Biochemist: What is the target, and where is the site?

Structural biologist: It is a pentapeptide repeat-containing protein from a Euryarchaeota archaeon, possibly just one domain. The site spans helices and neighboring loops. The structures and binding effects here may be plausible, but all are computed, not measured.

Biochemist: The target sequence is MNETVAGLYIMLGENATLVQQLQSELVIQENLAIHWRDAAENNSANGWSNYLAGTDLSGADLTGALLVGASLYGTVLTHAYLGGVNLSDTDMRYADLRDAYLGYADLTGADTYQIRLDRVTWDNTICPDGTNSNDNGNTCVNNL

The starting 65-residue minibinder is SMSLPDLFELILEAIPNGPSEEQYKILSDPEKLKKVLEEYAGNPTPEQQAIIDTIVKIVQALLKK

Predicted structure:
């Protein structure tokens, strides 16, 4: 795929001005970055989000992980270390996060229907509604 | 040729089916796995590096099961 894109650029670039050639190179590199970002965020096309739904990730160290848009439907994350994790726009319906650490995590836009949150450690956590846990009495439970 | 997302999908499929001894040596060593993914990506952007790091963490978590 990347070699095919590079080959296409070479053929198109033969007829471009210097400015257009530079713009074409930037677009190709942006397309590679967009492709990778879309692969990481698109749960239907990449398969990676489907493999996490229902899995047992209890006790896992996912500190700083990039999980934007992933499906964690029914996923077990009890005692997990999720510090600084990006969980924005995730599907966390029926997920079990009891005893997890969520300091500095980003839950913006997560779907939290029937999520279990008993004894979660909150600290500067961005709640699903976009508010900060520290402004909500050190919890996100009422801001899902 | 195989893209980085296609490689990741194959890795995730191998773990529940029981990876081979050679696959396990790479998958169970986070530094080796990170190096393999970085070499496969070529010159990874900062965004690609964050995804590689996440892949390594998920694989480590799944193998502990």
């Amino acid at each position: 795929m990347n070699e095919t894109v590079a080959g296409l650029y070479i053929m198109l670039g033969e007829n471009a001005t210097l400015v257009q050639q530079l713009q074409s190179e930037l677009v190709i590199q942006e397309n590679l970055a967009i492709h990778w970002r879309d692969a990481a965020e698109n749960n239907s096309a990449n398969g990676w989000s489907n493999y996490l739904a229902g899995t047992d990730l209890s006790g896992a160290d996912l500190t700083g992980a990039l999980l934007v848009g992933a499906s964690l439907y029914g996923t077990v994350l009890t005692h997990a270390y999720l510090g600084g994790v990006n969980l924005s726009d995730t599907d966390m319906r029926y997920a079990d996060l009891r005893d997890a650490y969520l300091g500095y995590a980003d839950l913006t836009g997560a779907d939290t229907y029937q999520i279990r949150l008993d004894r979660v450690t909150w600290d500067n956590t961005i709640c699903p509604d976009g508010t900060n846990s520290n402004d909500n009495g050190n919890t996100c439970v009422n801001n899902l | 040729s195989m893209s980085l997302p296609d490689l990741f999908e194959l890795i995730l499929e191998a773990i529940p089916n029981g990876p081979s001894e050679e696959q396990y040596k790479i998958l169970s060593d986070p530094e080796k796995l990170k190096k393999v993914l970085e070499e496969y990506a070529g010159n990874p952007t900062p965004e690609q590096q964050a995804i590689i790091d996440t892949i390594v963490k998920i694989v480590q978590a799944l193998l502990k099961k």

How do they meet?

Structural biologist: Binder helices 1 and 4 lie against the target's Trp36, Trp48, Tyr51 and the loops from Asp56 to Leu67. Each design alters the template, the best binder so far.

Biochemist: Take the swap L4R. Leu4, in helix 1, rests on target Trp36.

Structural biologist: It is predicted to boost binding and becomes the template. The pose shifts and Arg4 has no steady partner, so contacts don't explain the gain.

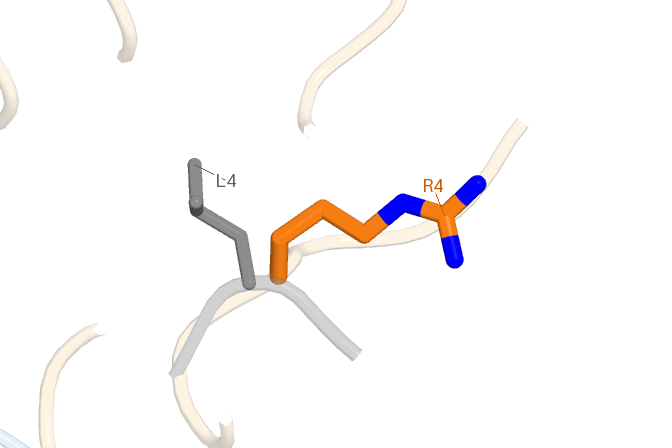
L4R, with no target residue close enough to draw; close-ups show old side chains gray, new ones orange and target residues blue. The close-ups each come from a single predicted structure, whose polar contacts are dashed; the text goes by what most predictions agree on, which may be fewer bonds.

Biochemist: What about Q23L, V36I and K57A? Gln23 has no stable contact, Val36 grazes target Val19 and Leu22, and Lys57 lies on target Leu62 while hydrogen-bonding to Thr63's backbone.

Structural biologist: The set is computed to be unfavorable, with no reliable pose. Losing the long lysine may matter, but that swap isn't isolated.

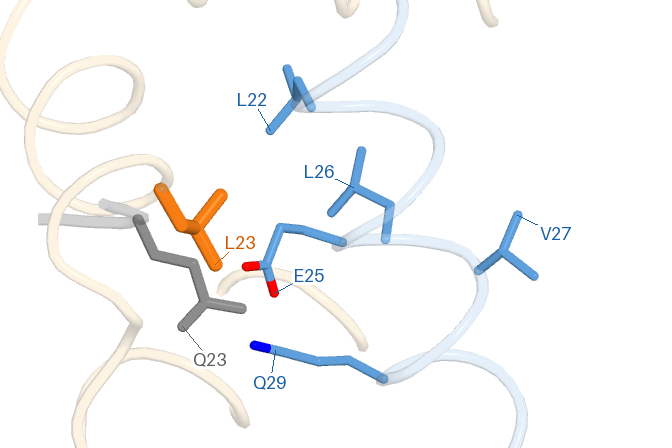
Q23L with target Leu22, Glu25 and Leu26.

Biochemist: And R4L, P5F and Q48E? None of the old residues holds a contact.

Structural biologist: Together they are predicted to boost binding greatly, and all carry forward. In a shifted pose, Phe5 in helix 1 meets target Gly47 and Trp48, while Leu4 and Glu48 stay unengaged. Binder Phe8 gains target Tyr51 and Leu52, and Glu9 replaces Glu13 in hydrogen-bonding to that tyrosine. Added aromatic packing plausibly helps, though the swaps share credit.

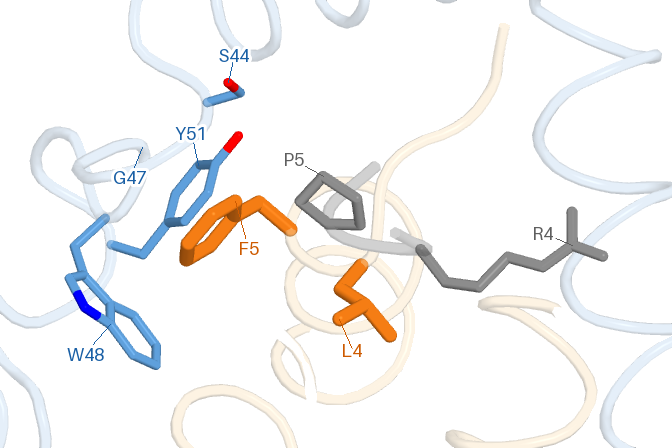
P5F and R4L with target Ser44, Gly47, Trp48 and Tyr51.

Biochemist: S1N? The terminal Ser1 brushes target Glu41.

Structural biologist: It is predicted to be neutral, so the template stays. The pose moves and Asn1 finds no partner, but there was little to lose.

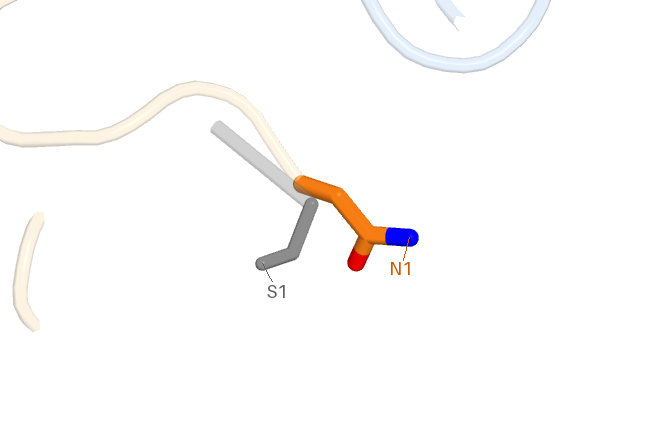
S1N, with no target residue close enough to draw.

Biochemist: L7F, Q23E and L27Q? Leu7 sits on target Leu22. In helix 2, Gln23 and Leu27 skim target Leu18, and Gln23 also Gln21.

Structural biologist: These are predicted to be strongly deleterious. No trustworthy pose emerges; extra bulk and polarity beside the target's leucines might both interfere.

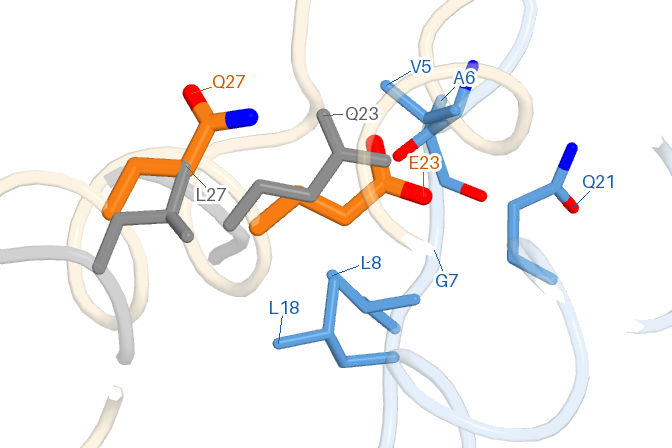
Q23E and L27Q with target Leu8, Leu18 and Gln21.

Biochemist: M2E? Met2, before helix 1, touches target Leu26 and Arg37.

Structural biologist: Predicted binding is essentially unchanged, and the template stands. Glu2 is unengaged; as the pose shifts, binder Gln23 gains target Leu18 and binder Val36 loses target Val19. The methionine seems dispensable.

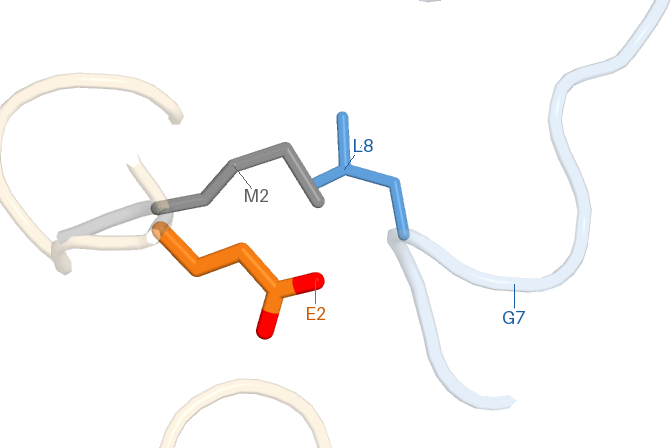
M2E with target Gly7 and Leu8.

Biochemist: P16K with Q23L? Pro16 has no lasting contact, and Gln23 just reaches target Leu18 and Gln21.

Structural biologist: The pair is computed to be favorable and joins the template. Leu23 lies against target Glu25, while Lys16 stays free. The pose adjusts: binder Met2 and Leu10 reach target Trp36, and binder Asp6 hydrogen-bonds to target Ser44. This broader fit may be the reason. Q23L's earlier setback evidently depended on context.

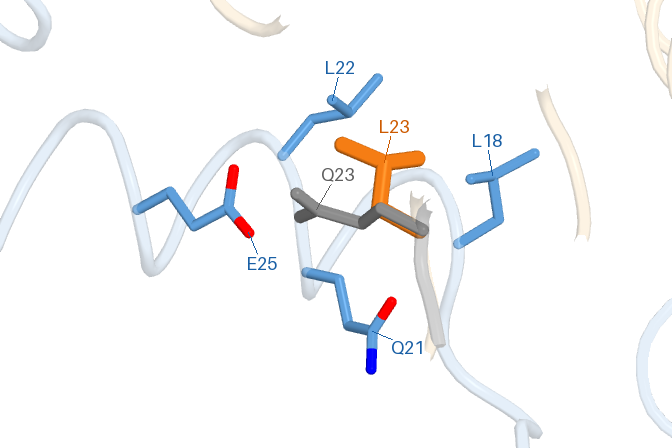
Q23L with target Leu18, Gln21, Leu22 and Glu25.

Biochemist: A14R? Ala14, in helix 1, has no steady partner.

Structural biologist: That is predicted to diminish binding. Arg14 lies on target Leu26 and hydrogen-bonds to its backbone, but binder Asp6 loses target Ser44 and binder Glu13 loses target Leu32. The larger side chain may unsettle the helix's fit.

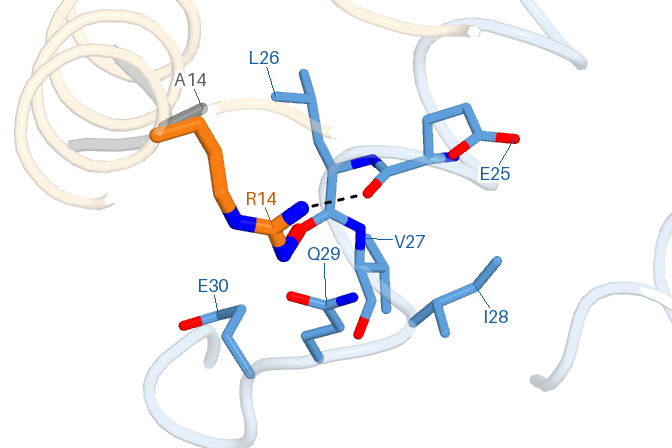
A14R with target Glu25, Leu26 and Gln29.

Biochemist: F5L and L23E? Phe5 covers target Asn46, Gly47 and Trp48, and Leu23 meets target Glu25.

Structural biologist: They are computed to be highly unfavorable, and the pose is uncertain. Removing the ring and placing an acid beside the target's glutamate could each hurt.

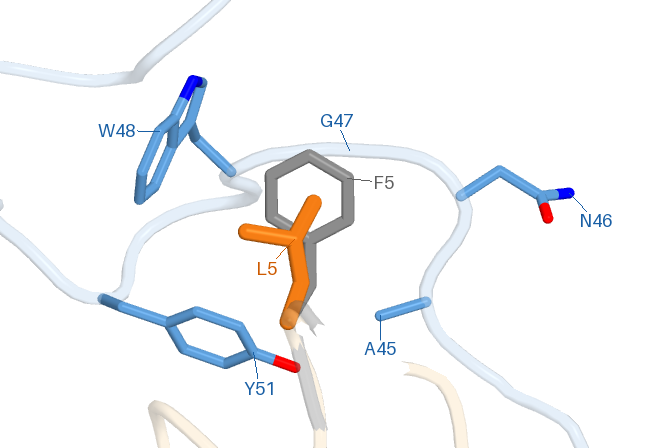
F5L with target Asn46, Gly47, Trp48 and Tyr51.

Biochemist: And F5I alone, at that same spot?

Structural biologist: It is predicted to diminish binding sharply. Ile5 touches target Gly47, Trp48 and Tyr51 but not Asn46. Binder Asp6, Glu13 and Ile58 lose target Ser44, Leu32 and Trp48, respectively. A flat ring apparently fits this loop better than a branched hydrocarbon.

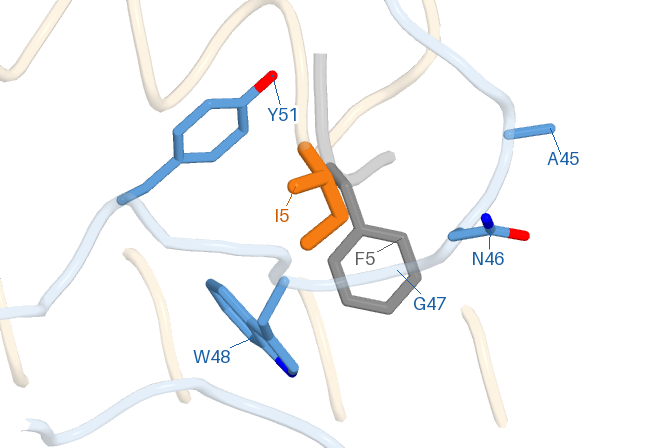
F5I with target Asn46, Gly47, Trp48 and Tyr51.

Biochemist: F5G, E9Q and Y40Q? Besides Phe5's loop contacts, Glu9 packs and hydrogen-bonds with target Tyr51, while Tyr40 in helix 3 is unengaged.

Structural biologist: The trio is predicted to be very deleterious. In a shifted pose, Gly5 hardly reaches target Gly47 and Tyr51, and Gln40 grazes target Val19. Gln9 keeps the packing without the hydrogen bond, and Asp6's bond to target Ser44 goes. The missing ring is a likely contributor.

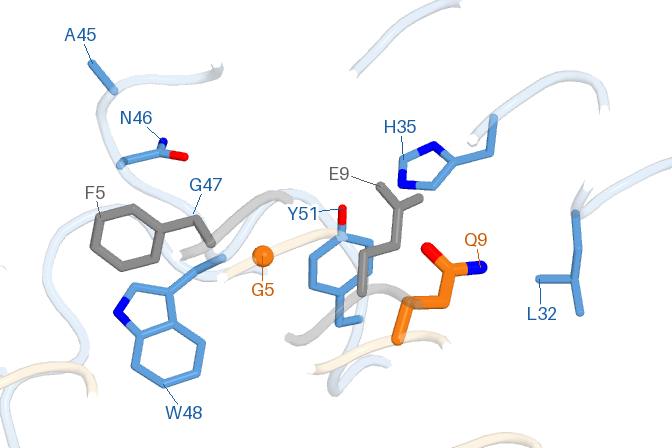
E9Q and F5G with target Gly47, Trp48 and Tyr51.

Biochemist: L10V? Leu10 nestles against target Leu26, His35 and Trp36.

Structural biologist: It is predicted to be neutral, leaving the template in place. The shorter Val10 keeps none of those contacts, suggesting they contribute little.

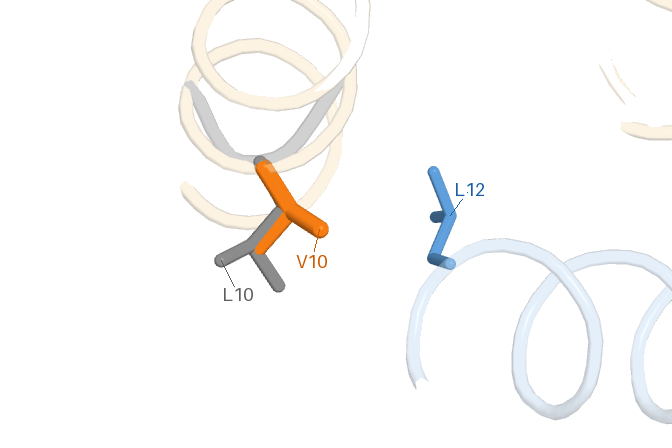
L10V with target Leu12.

Biochemist: E9S and E39I? Glu9 bonds to target Tyr51; Glu39, in helix 3, has no regular partner.

Structural biologist: This design is computed to be unfavorable. The pose shifts, Ile39 stays free, and Asp6 loses target Ser44. Ser9 still touches the tyrosine but may be too short to hydrogen-bond.

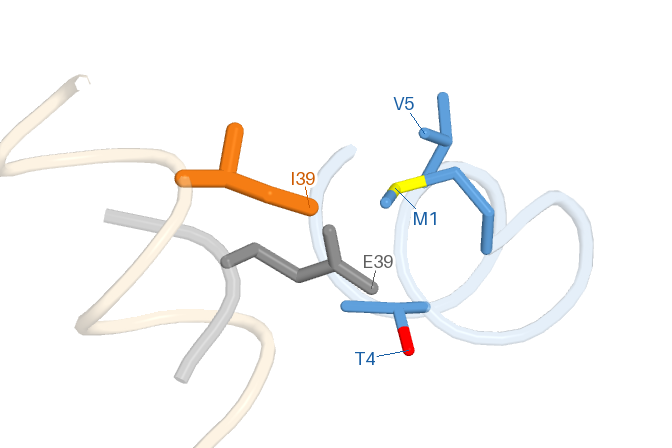
E39I with target Met1, Thr4 and Val5.

Biochemist: D6Y and K65E? Asp6 hydrogen-bonds to target Ser44 and Ala45's backbone. The terminal Lys65 forms a salt bridge with target Asp56 and hydrogen bonds with Ser58.

Structural biologist: A large loss of binding is predicted. Tyr6 merely leans on target Ala39, and Glu65 is unpaired, perhaps repelled by the target's aspartate. Both polar anchors vanish together, so their shares are unknown.

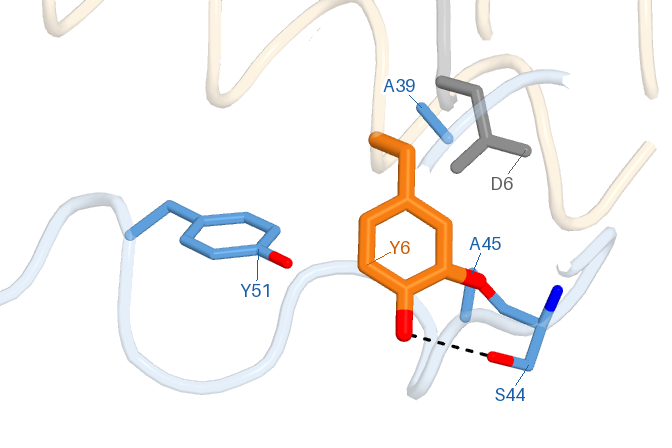
D6Y with target Ala39, Ser44, Ala45 and Tyr51.

Biochemist: E47G and A61L, in helix 4? Glu47 skims target Leu66, and Ala61 sits against target Ala60.

Structural biologist: They are predicted to be severely deleterious, with no dependable pose. Leucine may crowd a close fit, and glycine may loosen the helix.

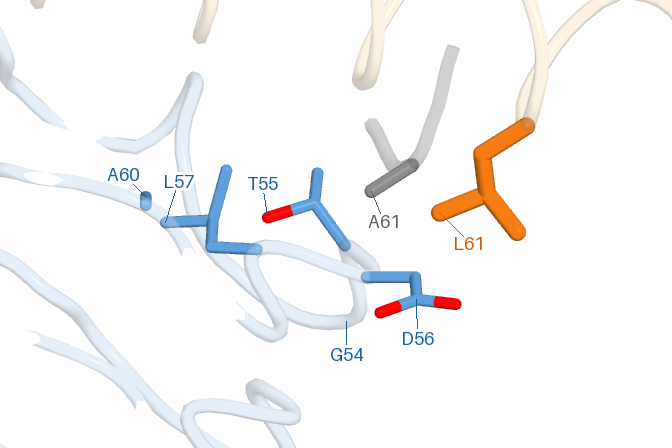
A61L with target Asp56, Leu57 and Ala60.

Biochemist: E9V and S20A? Glu9 hydrogen-bonds to target Tyr51, and Ser20, in a loop, to target Glu25.

Structural biologist: The pair is predicted to diminish binding greatly. The pose moves; Val9 still touches the tyrosine, and Ala20 is unengaged. Neither side chain can hydrogen-bond, a likely cost.

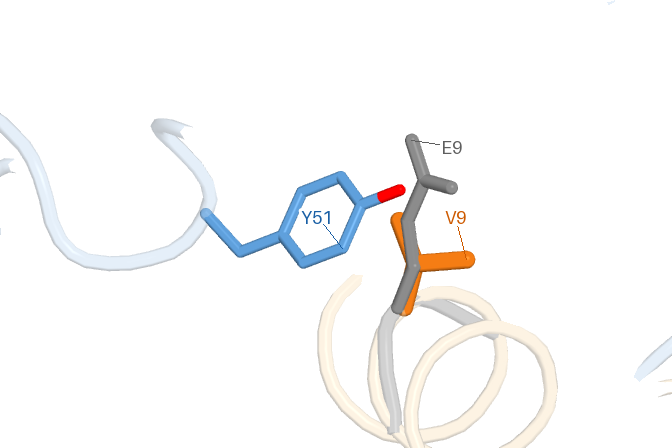
E9V with target Tyr51.

Biochemist: E9N, A14F and I55W? Glu9 holds target Tyr51, Ala14 is free, and Ile55 in helix 4 meets target Trp48.

Structural biologist: The combination is computed to be very unfavorable. Asn9 touches the tyrosine but bonds to target Ser49. Phe14 covers target Glu25, Leu26, Gln29 and Leu32, and Trp55 stays on target Trp48. Binder Ile51 gains target Leu66, but Phe8 loses target Tyr51 and Leu52, and Asp6 loses target Ser44. Added bulk may drive the accompanying shift in pose.

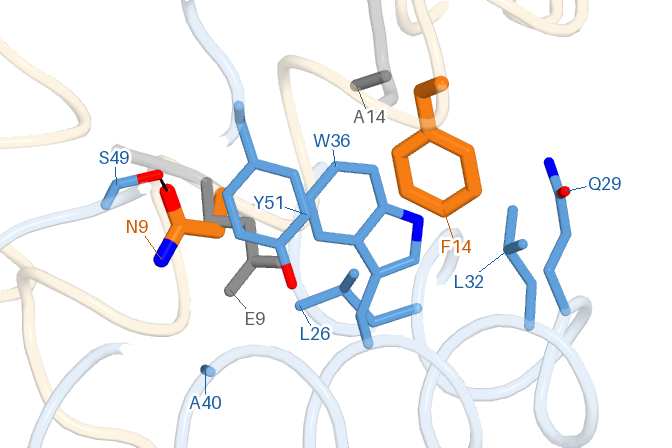
A14F and E9N with target Leu26, Leu32, Ser49 and Tyr51.

Biochemist: I26L and E47K? Ile26, in helix 2, has no stable contact, and Glu47 brushes target Leu66.

Structural biologist: These are predicted to be deleterious. Leu26 reaches target Leu22 and Lys47 rests on target Leu66, but Asp6 and Glu13 lose target Ser44 and Leu32. The new packing may not repay those losses.

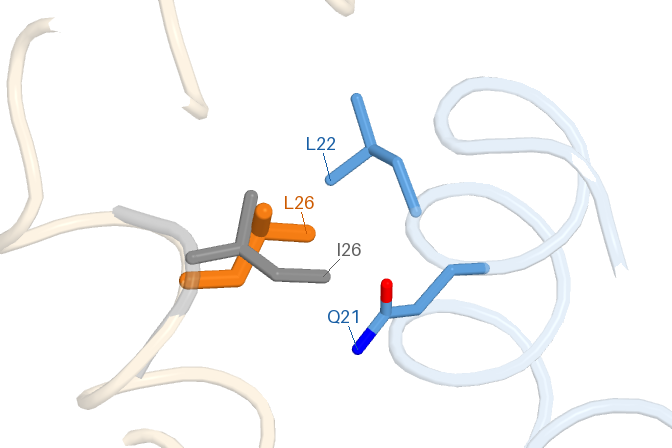
I26L with target Gln21 and Leu22.

Biochemist: Which design is best overall?

Structural biologist: The template carrying P5F, P16K, Q23L and Q48E. It is predicted to bind far better than the start, with a confidently modelled interface. Its sequence is SMSLFDLFELILEAIKNGPSEELYKILSDPEKLKKVLEEYAGNPTPEEQAIIDTIVKIVQALLKK

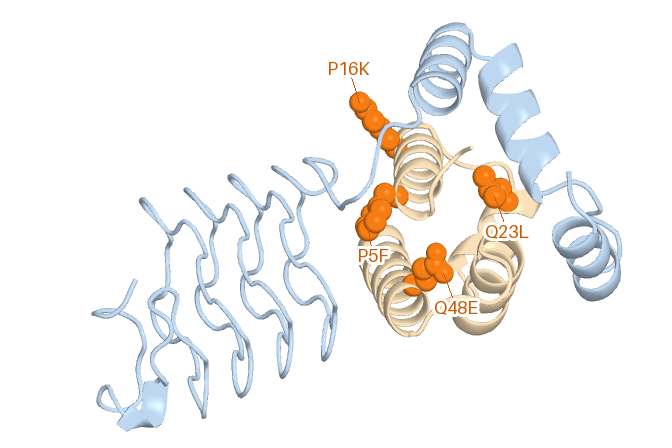
The final complex, target pale blue and binder pale orange, with side chains that differ from the start as orange spheres.

Biochemist: So what does this target want?

Structural biologist: The predictions favor hydrophobic cover around its Trp48, Tyr51 and Leu52, supplied by binder Phe5, Phe8, Leu12, Ile51, Ile55 and Ile58. The ring at position 5 has the clearest support, while Met2 and Leu10 seem replaceable.

They also favor polar anchors: Asp6 for target Ser44, Glu9 for target Tyr51, Ser20 for target Glu25 and Lys65 for target Asp56. Keeping Lys57 and a small Ala61 looks prudent too, though all these were changed only in combinations.

Avoid bulk at binder position 14, and probably acids at 23 and 65. Above all, the predictions discourage adding contacts at the expense of helix 1's existing fit.